The target is a bacterial phosphoribosyl-AMP cyclohydrolase.

Target sequence: MDGESAFLDEVRWNQDGLVNVVAQDATSREILMQAWMNREALLETLRRGEVVYWSRSRQKLWHKGEESGHVQKLHALRLDCDGDVIVADVEQVGGIACHTGRANCFFRTLEVREARPEWVENSAVLKDMSTVYSKGSGRPESNKEDIHER

Starting binder: QLPGGPPPPEFFAKHAEILAYMDAKDYDAAYRLLEEMEASGEFKGNALNRIKILMYLVLEEQAEYRREQRRRNQ

Computed backbone of the complex, before any changes:
């Protein structure tokens, strides 16, 4: 029984039983977001073929894009050499990975402005998410399922 | 180096059928479809790896289901 799950033991789960996961677009190779998986989330990801994270803030499985339809179809999982980071190669349905409506969550770049380093926003908001998420929850600007990660 | 490209759309459609079989506890049907996919030669690289991973998961889930059924029959 334990031998059949040996691949999960190769993952270096941290003290909370989690591994860092970076989602990367399988075609454009753009880095989309990062989040976390526990053992159950990883198995559910494989079972569904769509990425399921573990929400640290909500302490439950987080099927990315389940409400919005912006699911991340799994193409491959890759484990780093130390075993403590996974890259999920995905097809990001709808092209929106970030709760802000942007293609990815890495939309601020360190640049020099007026001789000082600043984090400068440099990617477009592709979809106004305020009408998508506020409609069903009574919550203001964002889907609670998509924003409880850091 | 990356595996041989993304799975084709046909893979994802069949994956949905496999998931439906697994949800219905019809592990024989799920496994048979996976064997058919593997034998077809249509799926290579990443898609073939995903097929083999799913074959493993179906068998593991079936074994767990059979254990639960035996426990309930006692």
């Amino acid at each position: 029984m334990d031998g059949e799950s040996a691949f999960l033991d190769e993952v270096r789960w941290n003290q909370d039983g989690l591994v860092n996961v970076v989602a990367q677009d399988a075609t454009s190779r753009e880095i989309l977001m990062q989040a976390w998986m526990n053992r159950e989330a990883l198995l559910e990801t494989l079972r569904r073929g769509e990425v399921v994270y573990w929400s640290r803030s909500r302490q439950k499985l987080w099927h990315k894009g389940e409400e919005s339809g912006h699911v991340q179809k799994l193409h491959a999982l890759r484990l780093d050499c130390d075993g403590d980071v996974i890259v999920a190669d995905v097809e990001q349905v709808g092209g929106i990975a970030c709760h802000t409506g942007r293609a990815n969550c890495f939309f601020r770049t360190l640049e020099v402005r007026e001789a000082r380093p600043e984090w400068v926003e440099n990617s477009a908001v592709l979809k106004d998410m305020s009408t998508v998420y506020s409609k069903g929850s009574g919550r203001p600007e964002s889907n609670k399922e998509d924003i409880h990660e850091r | 180096q990356l595996p041989g490209g993304p799975p084709p759309p046909e893979f994802f459609a069949k994956h949905a059928e496999i998931l439906a079989y697994m949800d219905a506890k019809d592990y024989d049907a799920a496994y048979r479809l996976l064997e058919e996919m593997e034998a077809s030669g249509e799926f290579k690289g990443n898609a073939l790896n995903r097929i083999k991973i799913l074959m493993y998961l179906v068998l593991e889930e079936q074994a767990e289901y059979r254990r639960e059924q035996r426990r309930r029959n006692q």

All structures and binding effects described here come from computation, not measurement.

## Arg50→Tyr and Leu57→Trp

Substituting Arg50→Tyr and Leu57→Trp in the binder's third helix gives a large predicted loss against the starting design. Arg50 originally rests against target Leu74, and Leu57 against target Leu46. The variant cannot be placed reliably. The aromatic rings may crowd this face, but neither can be blamed alone.

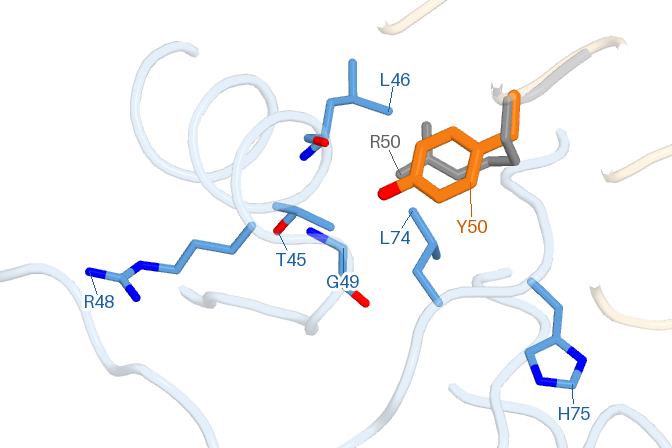
Arg50→Tyr laid onto the earlier pose, with the old side chain gray, the new one orange and target residues, including Leu46, Leu74 and His75, blue. Dashes in these pictures mark polar contacts in a single prediction; the text counts only contacts that most of the models share.

## Pro6→Leu

Pro6→Leu, in the binder's N-terminal loop, ranks far better and becomes the current lead. Leucine keeps proline's contact with target His75 and also reaches target Ala26, while binder Leu2 gains target Asp89 and binder Phe12 gains target Leu74. A longer nonpolar side chain on a freer backbone probably helps the loop settle.

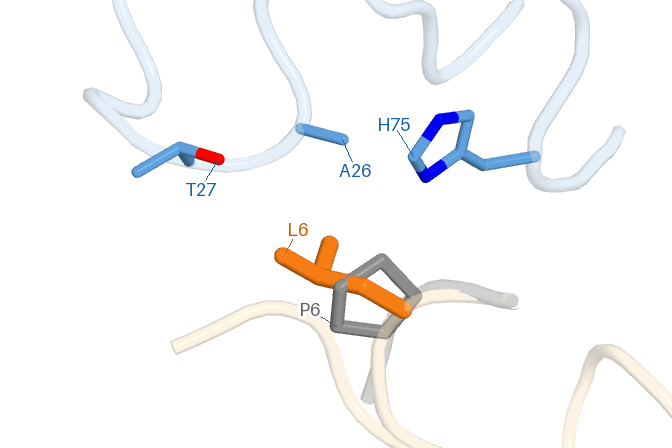
Pro6→Leu beside target Ala26, Thr27 and His75.

## Leu2→Trp

In the same loop, Leu2→Trp is strongly disfavored by the calculation. Tryptophan retains target Arg29 and Asp89 but trades Ala26 for Arg78. Binder Leu6 also loses target Ala26, and binder Phe12 loses target Leu74 and His75, suggesting that accommodating the indole displaces other parts of the binder.

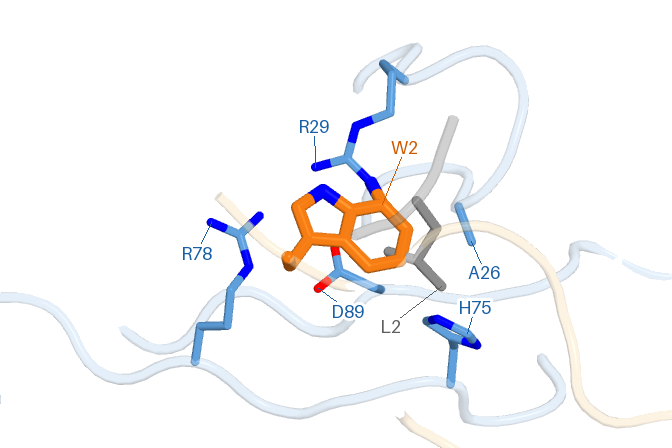
Leu2→Trp near target Arg29, Arg78 and Asp89, with the old binder laid onto the new pose.

## Arg50→His and Tyr56→Leu

Together, Arg50→His and Tyr56→Leu in helix 3 bring a predicted gain, and both are carried forward. Position 50 moves its hydrogen bond from the backbone of target Leu74 to that of Leu46. Position 56 gives up a hydrogen bond to target Ser5 and only grazes Glu4, while binder Leu2 picks up target Ala76. This variant alone cannot apportion the credit.

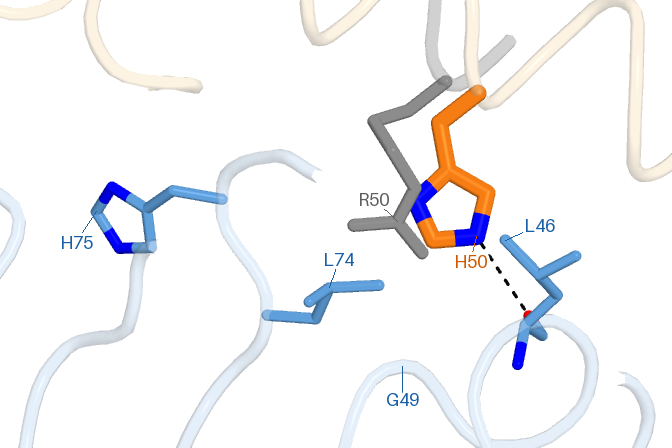
Arg50→His among target Leu46, Gly49, Leu74 and His75.

## Leu56→Tyr

The reversal Leu56→Tyr ranks far worse than the current lead. Where leucine hardly meets the target, tyrosine lies against target Gly3 and Glu4 and hydrogen-bonds to their backbone, although binder Leu2 loses target Ala76. Engaging this possibly mobile terminus may cost more than it returns. With His50 present, leucine is clearly favored despite its sparse contact.

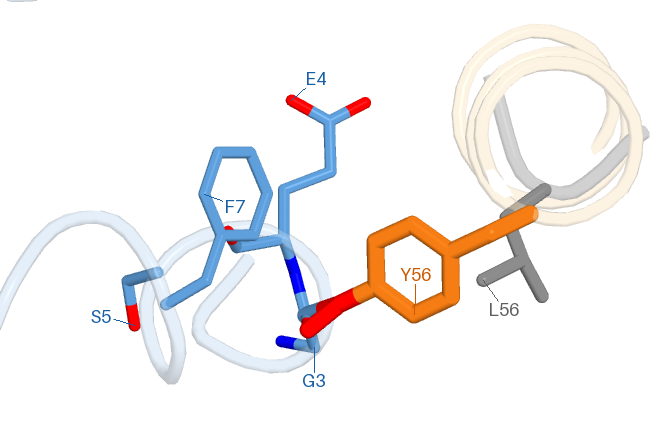
Leu56→Tyr beside target Gly3, Glu4, Ser5 and Phe7.

## Met22→Leu and Glu60→Phe

Pairing Met22→Leu in helix 1 with Glu60→Phe in helix 3 is predicted to be harmful. Either residue at 22 touches target Arg47. Phe60 removes a like-charge approach to target Glu4 and lies against target Met1 and Glu4. That looks chemically reasonable, so the contacts leave the loss unexplained.

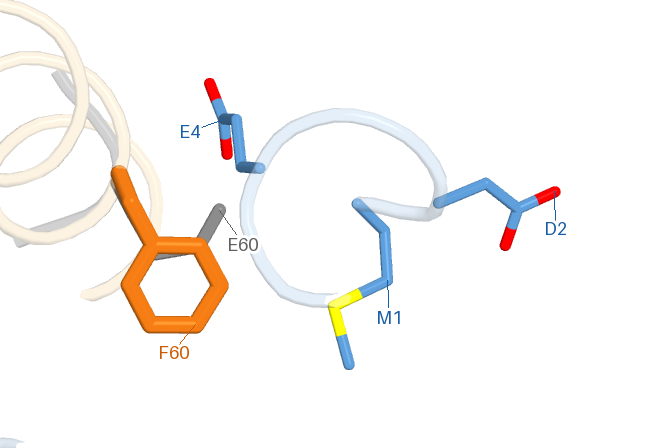
Glu60→Phe near target Met1, Asp2 and Glu4.

## His15→Gln

His15→Gln, in helix 1, ranks worse. Histidine hydrogen-bonds to the backbone of target Arg47 and leans on Arg48, whereas glutamine only brushes target Leu46, Arg48 and Gly49. The rigid ring probably positions its polar group at this helix end better than a flexible amide can.

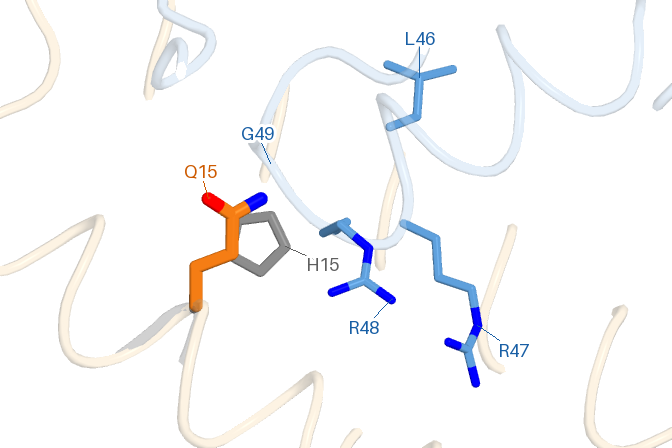
His15→Gln facing target Leu46, Arg47, Arg48 and Gly49.

## Leu54→Ile

Leu54→Ile in helix 3 produces a large predicted loss. Contact with target Arg47 gives way to a glancing touch on Leu46, and binder His50 moves its hydrogen bond from the backbone of target Leu46 to that of His75. The penalty may reflect this rearrangement more than isoleucine itself.

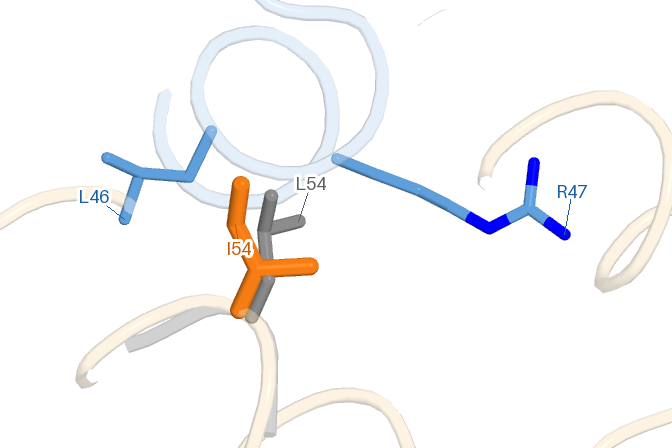
Leu54→Ile beside target Leu46 and Arg47.

## Pro7→Lys

Back in the loop, Pro7→Lys is predicted to be beneficial and joins the current lead. Proline simply rests on target His75. Lysine lies along target Leu74 and His75, hydrogen-bonding to the Leu74 backbone and making a backbone hydrogen bond with His75. Replacing proline frees an amide NH, so the gain may owe more to pairing with this strand than to charge.

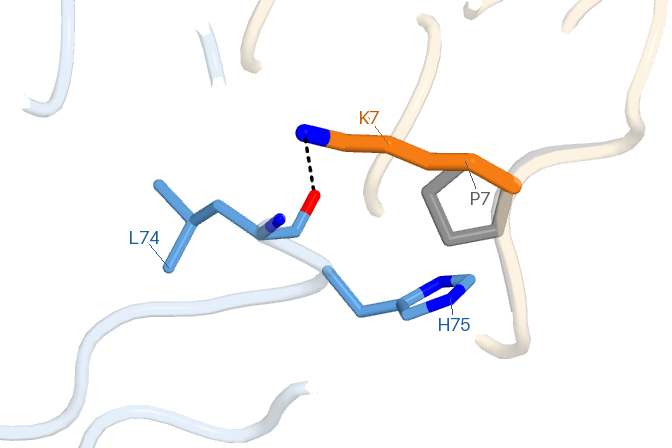
Pro7→Lys alongside target Leu74 and His75.

## Leu19→Ala

Trimming helix 1 with Leu19→Ala is predicted to be neutral, and the current lead stands. Alanine loses most of leucine's contact with target Arg47 and Arg48, while binder His15 gains a hydrogen bond to the target Leu46 backbone. Either the leucine contributes little or the new bond compensates.

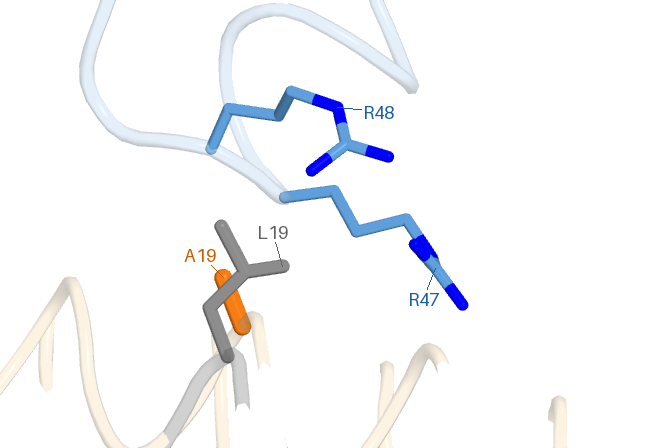
Leu19→Ala opposite target Arg47 and Arg48.

## His15→Tyr and Leu54→Asp

The variant combining His15→Tyr and Leu54→Asp ranks far worse. In the current lead, both positions engage target Arg47 from their separate helices; the variant has no dependable placement. Tyrosine may be too long for histidine's backbone hydrogen bond, or aspartate may be costly to bury.

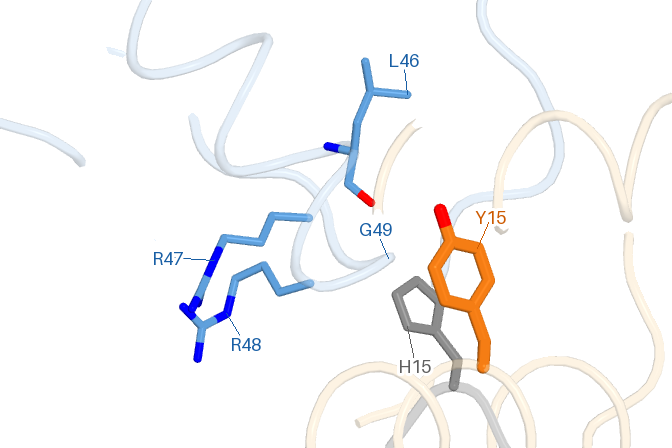
His15→Tyr laid onto the earlier pose, near target Arg47 and Arg48.

## Leu57→Phe

Leu57→Phe in helix 3 leaves the ranking essentially unchanged and is not kept. The ring extends leucine's contact with target Leu46 to Leu43 and Arg47, but binder Ile53 loses target Leu46. The larger side chain seems to redistribute the packing without improving it.

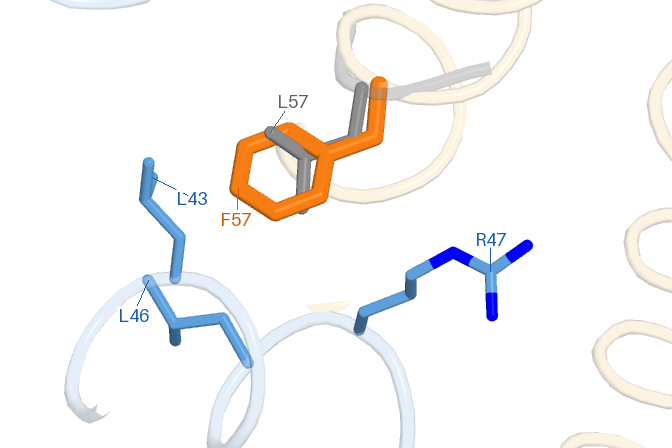
Leu57→Phe against target Leu43, Leu46 and Arg47.

## Leu2→Pro and Leu19→Ala

Leu2→Pro with Leu19→Ala is predicted to be harmless, though neither is carried forward. Pro2 keeps target Asp89 and exchanges Arg29 for Ala26, while Ala19 only skims target Arg47. Binder Pro3 now meets target Arg78, and binder Asp23 forms a salt bridge with target Arg48, perhaps offsetting the lost packing.

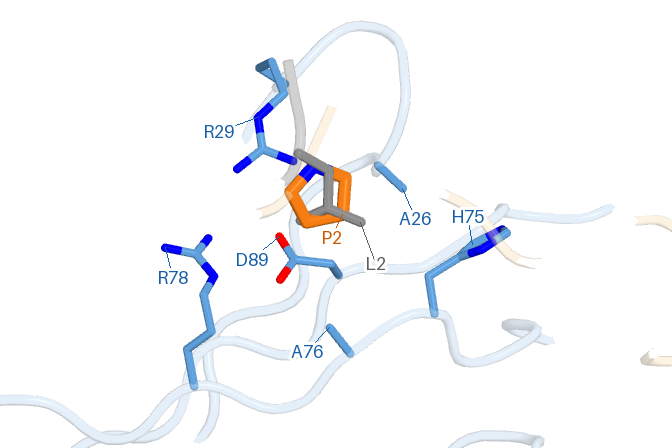
Leu2→Pro near target Ala26, Arg29, Arg78 and Asp89.

## Leu54→Ile with Lys7 present

Repeated on the current lead, Leu54→Ile ranks about the same and is not adopted. Isoleucine again swaps target Arg47 for a faint contact with Leu46, but this time binder His50 keeps its partner. That fits the idea that the earlier penalty came from the rearrangement.

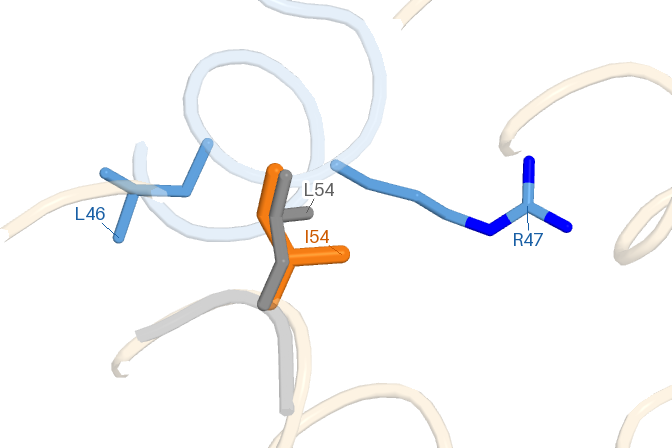
Leu54→Ile with target Leu46 and Arg47.

## Leu19→Tyr

The calculation is indifferent to Leu19→Tyr, so leucine stays. Tyrosine preserves the packing against target Arg47 and Arg48 and adds hydrogen bonds to target Glu44 and Arg48. However, binder Asp23 loses its salt bridge to target Arg47, and binder Leu2 loses target Arg29. With alanine also tolerated, position 19 appears permissive.

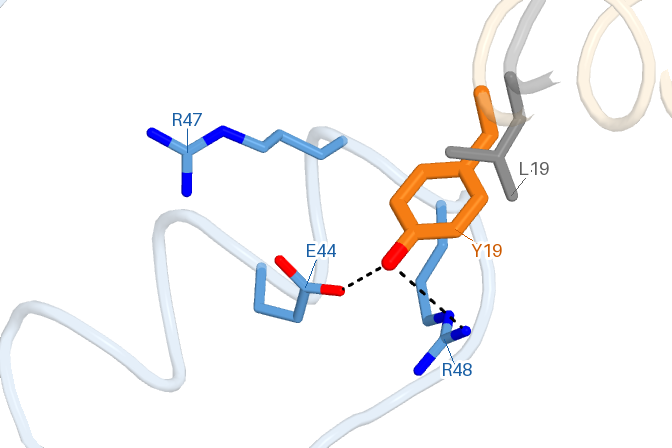
Leu19→Tyr beside target Glu44, Arg47 and Arg48.

## Phe12→Trp and Asp23→Met

In helix 1, Phe12→Trp with Asp23→Met is predicted to be strongly deleterious. Tryptophan keeps target Lys73 and Leu74 but leaves His75 for Gly49. Methionine forfeits the salt bridge to target Arg47 and finds no lasting partner. Binder Leu19 and His50 also lose some packing. The bulkier ring, the missing charge or both could be responsible.

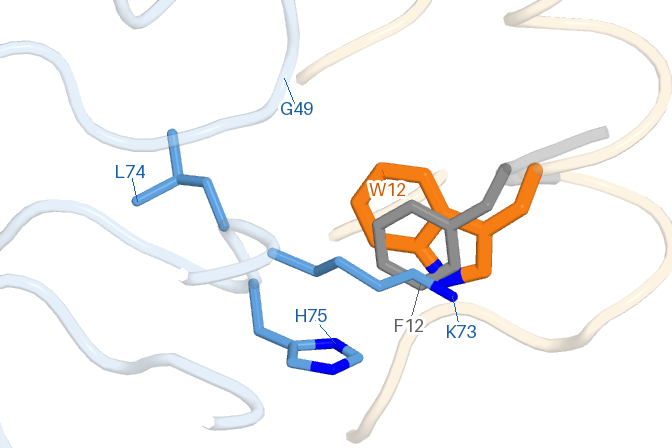
Phe12→Trp among target Gly49, Lys73, Leu74 and His75.

## Leu2→Tyr and Leu54→Glu

Combining Leu2→Tyr and Leu54→Glu gives a large predicted loss. In the current lead, Leu2 touches target Arg29 and Asp89, and Leu54 touches target Arg47; the variant's position is too uncertain to assign contacts. The result echoes the earlier aromatic at 2 and acid at 54, without isolating either cause.

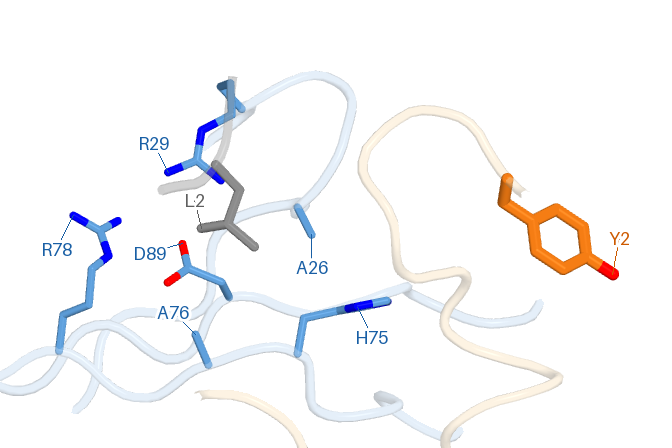
Leu2→Tyr laid onto the earlier pose, near target Arg29, Arg78 and Asp89.

## What this target wants from a binder

The best design overall carries Pro6→Leu, Pro7→Lys, Arg50→His and Tyr56→Leu. It ranks far better than the start, and its interface is predicted with confidence.

Final binder: QLPGGLKPPEFFAKHAEILAYMDAKDYDAAYRLLEEMEASGEFKGNALNHIKILMLLVLEEQAEYRREQRRRNQ

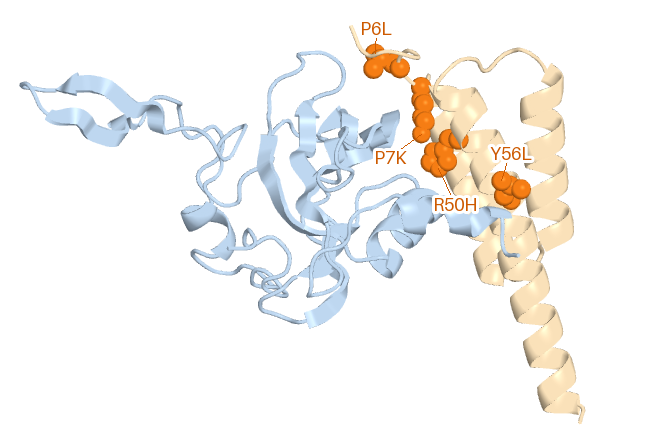
The final complex, with the target pale blue, the binder pale orange and side chains that differ from the start as orange spheres.

The predictions favor a binder that covers two neighboring surfaces. Along the target strand from Lys73 to His75, they prefer leucine at binder position 6 and a backbone-bonding lysine at 7 over the original prolines, with Phe12 lying alongside. Nearby, binder Leu2 reaches target Arg29 and Asp89.

At the target helix end, Leu46 to Arg48, the favored binder makes hydrogen bonds to backbone through His15 and His50, although only His15 is supported by a single substitution. Its nonpolar Met22, Ile53, Leu54 and Leu57 cover target Leu46 and Arg47, while its acidic Asp23 and Glu61 pair with that arginine. Binder position 19 tolerates both small and large side chains, and 57 accepts phenylalanine without gain.

The calculation disfavors tryptophan at binder position 2, glutamine at 15 and tyrosine at 56. Acids at 54 and the pairs Tyr50 with Trp57, Leu22 with Phe60, and Trp12 with Met23 also look best avoided, though that evidence comes only from double substitutions. Added bulk or extra contacts alone do not assure a predicted gain, especially when existing contacts are lost elsewhere.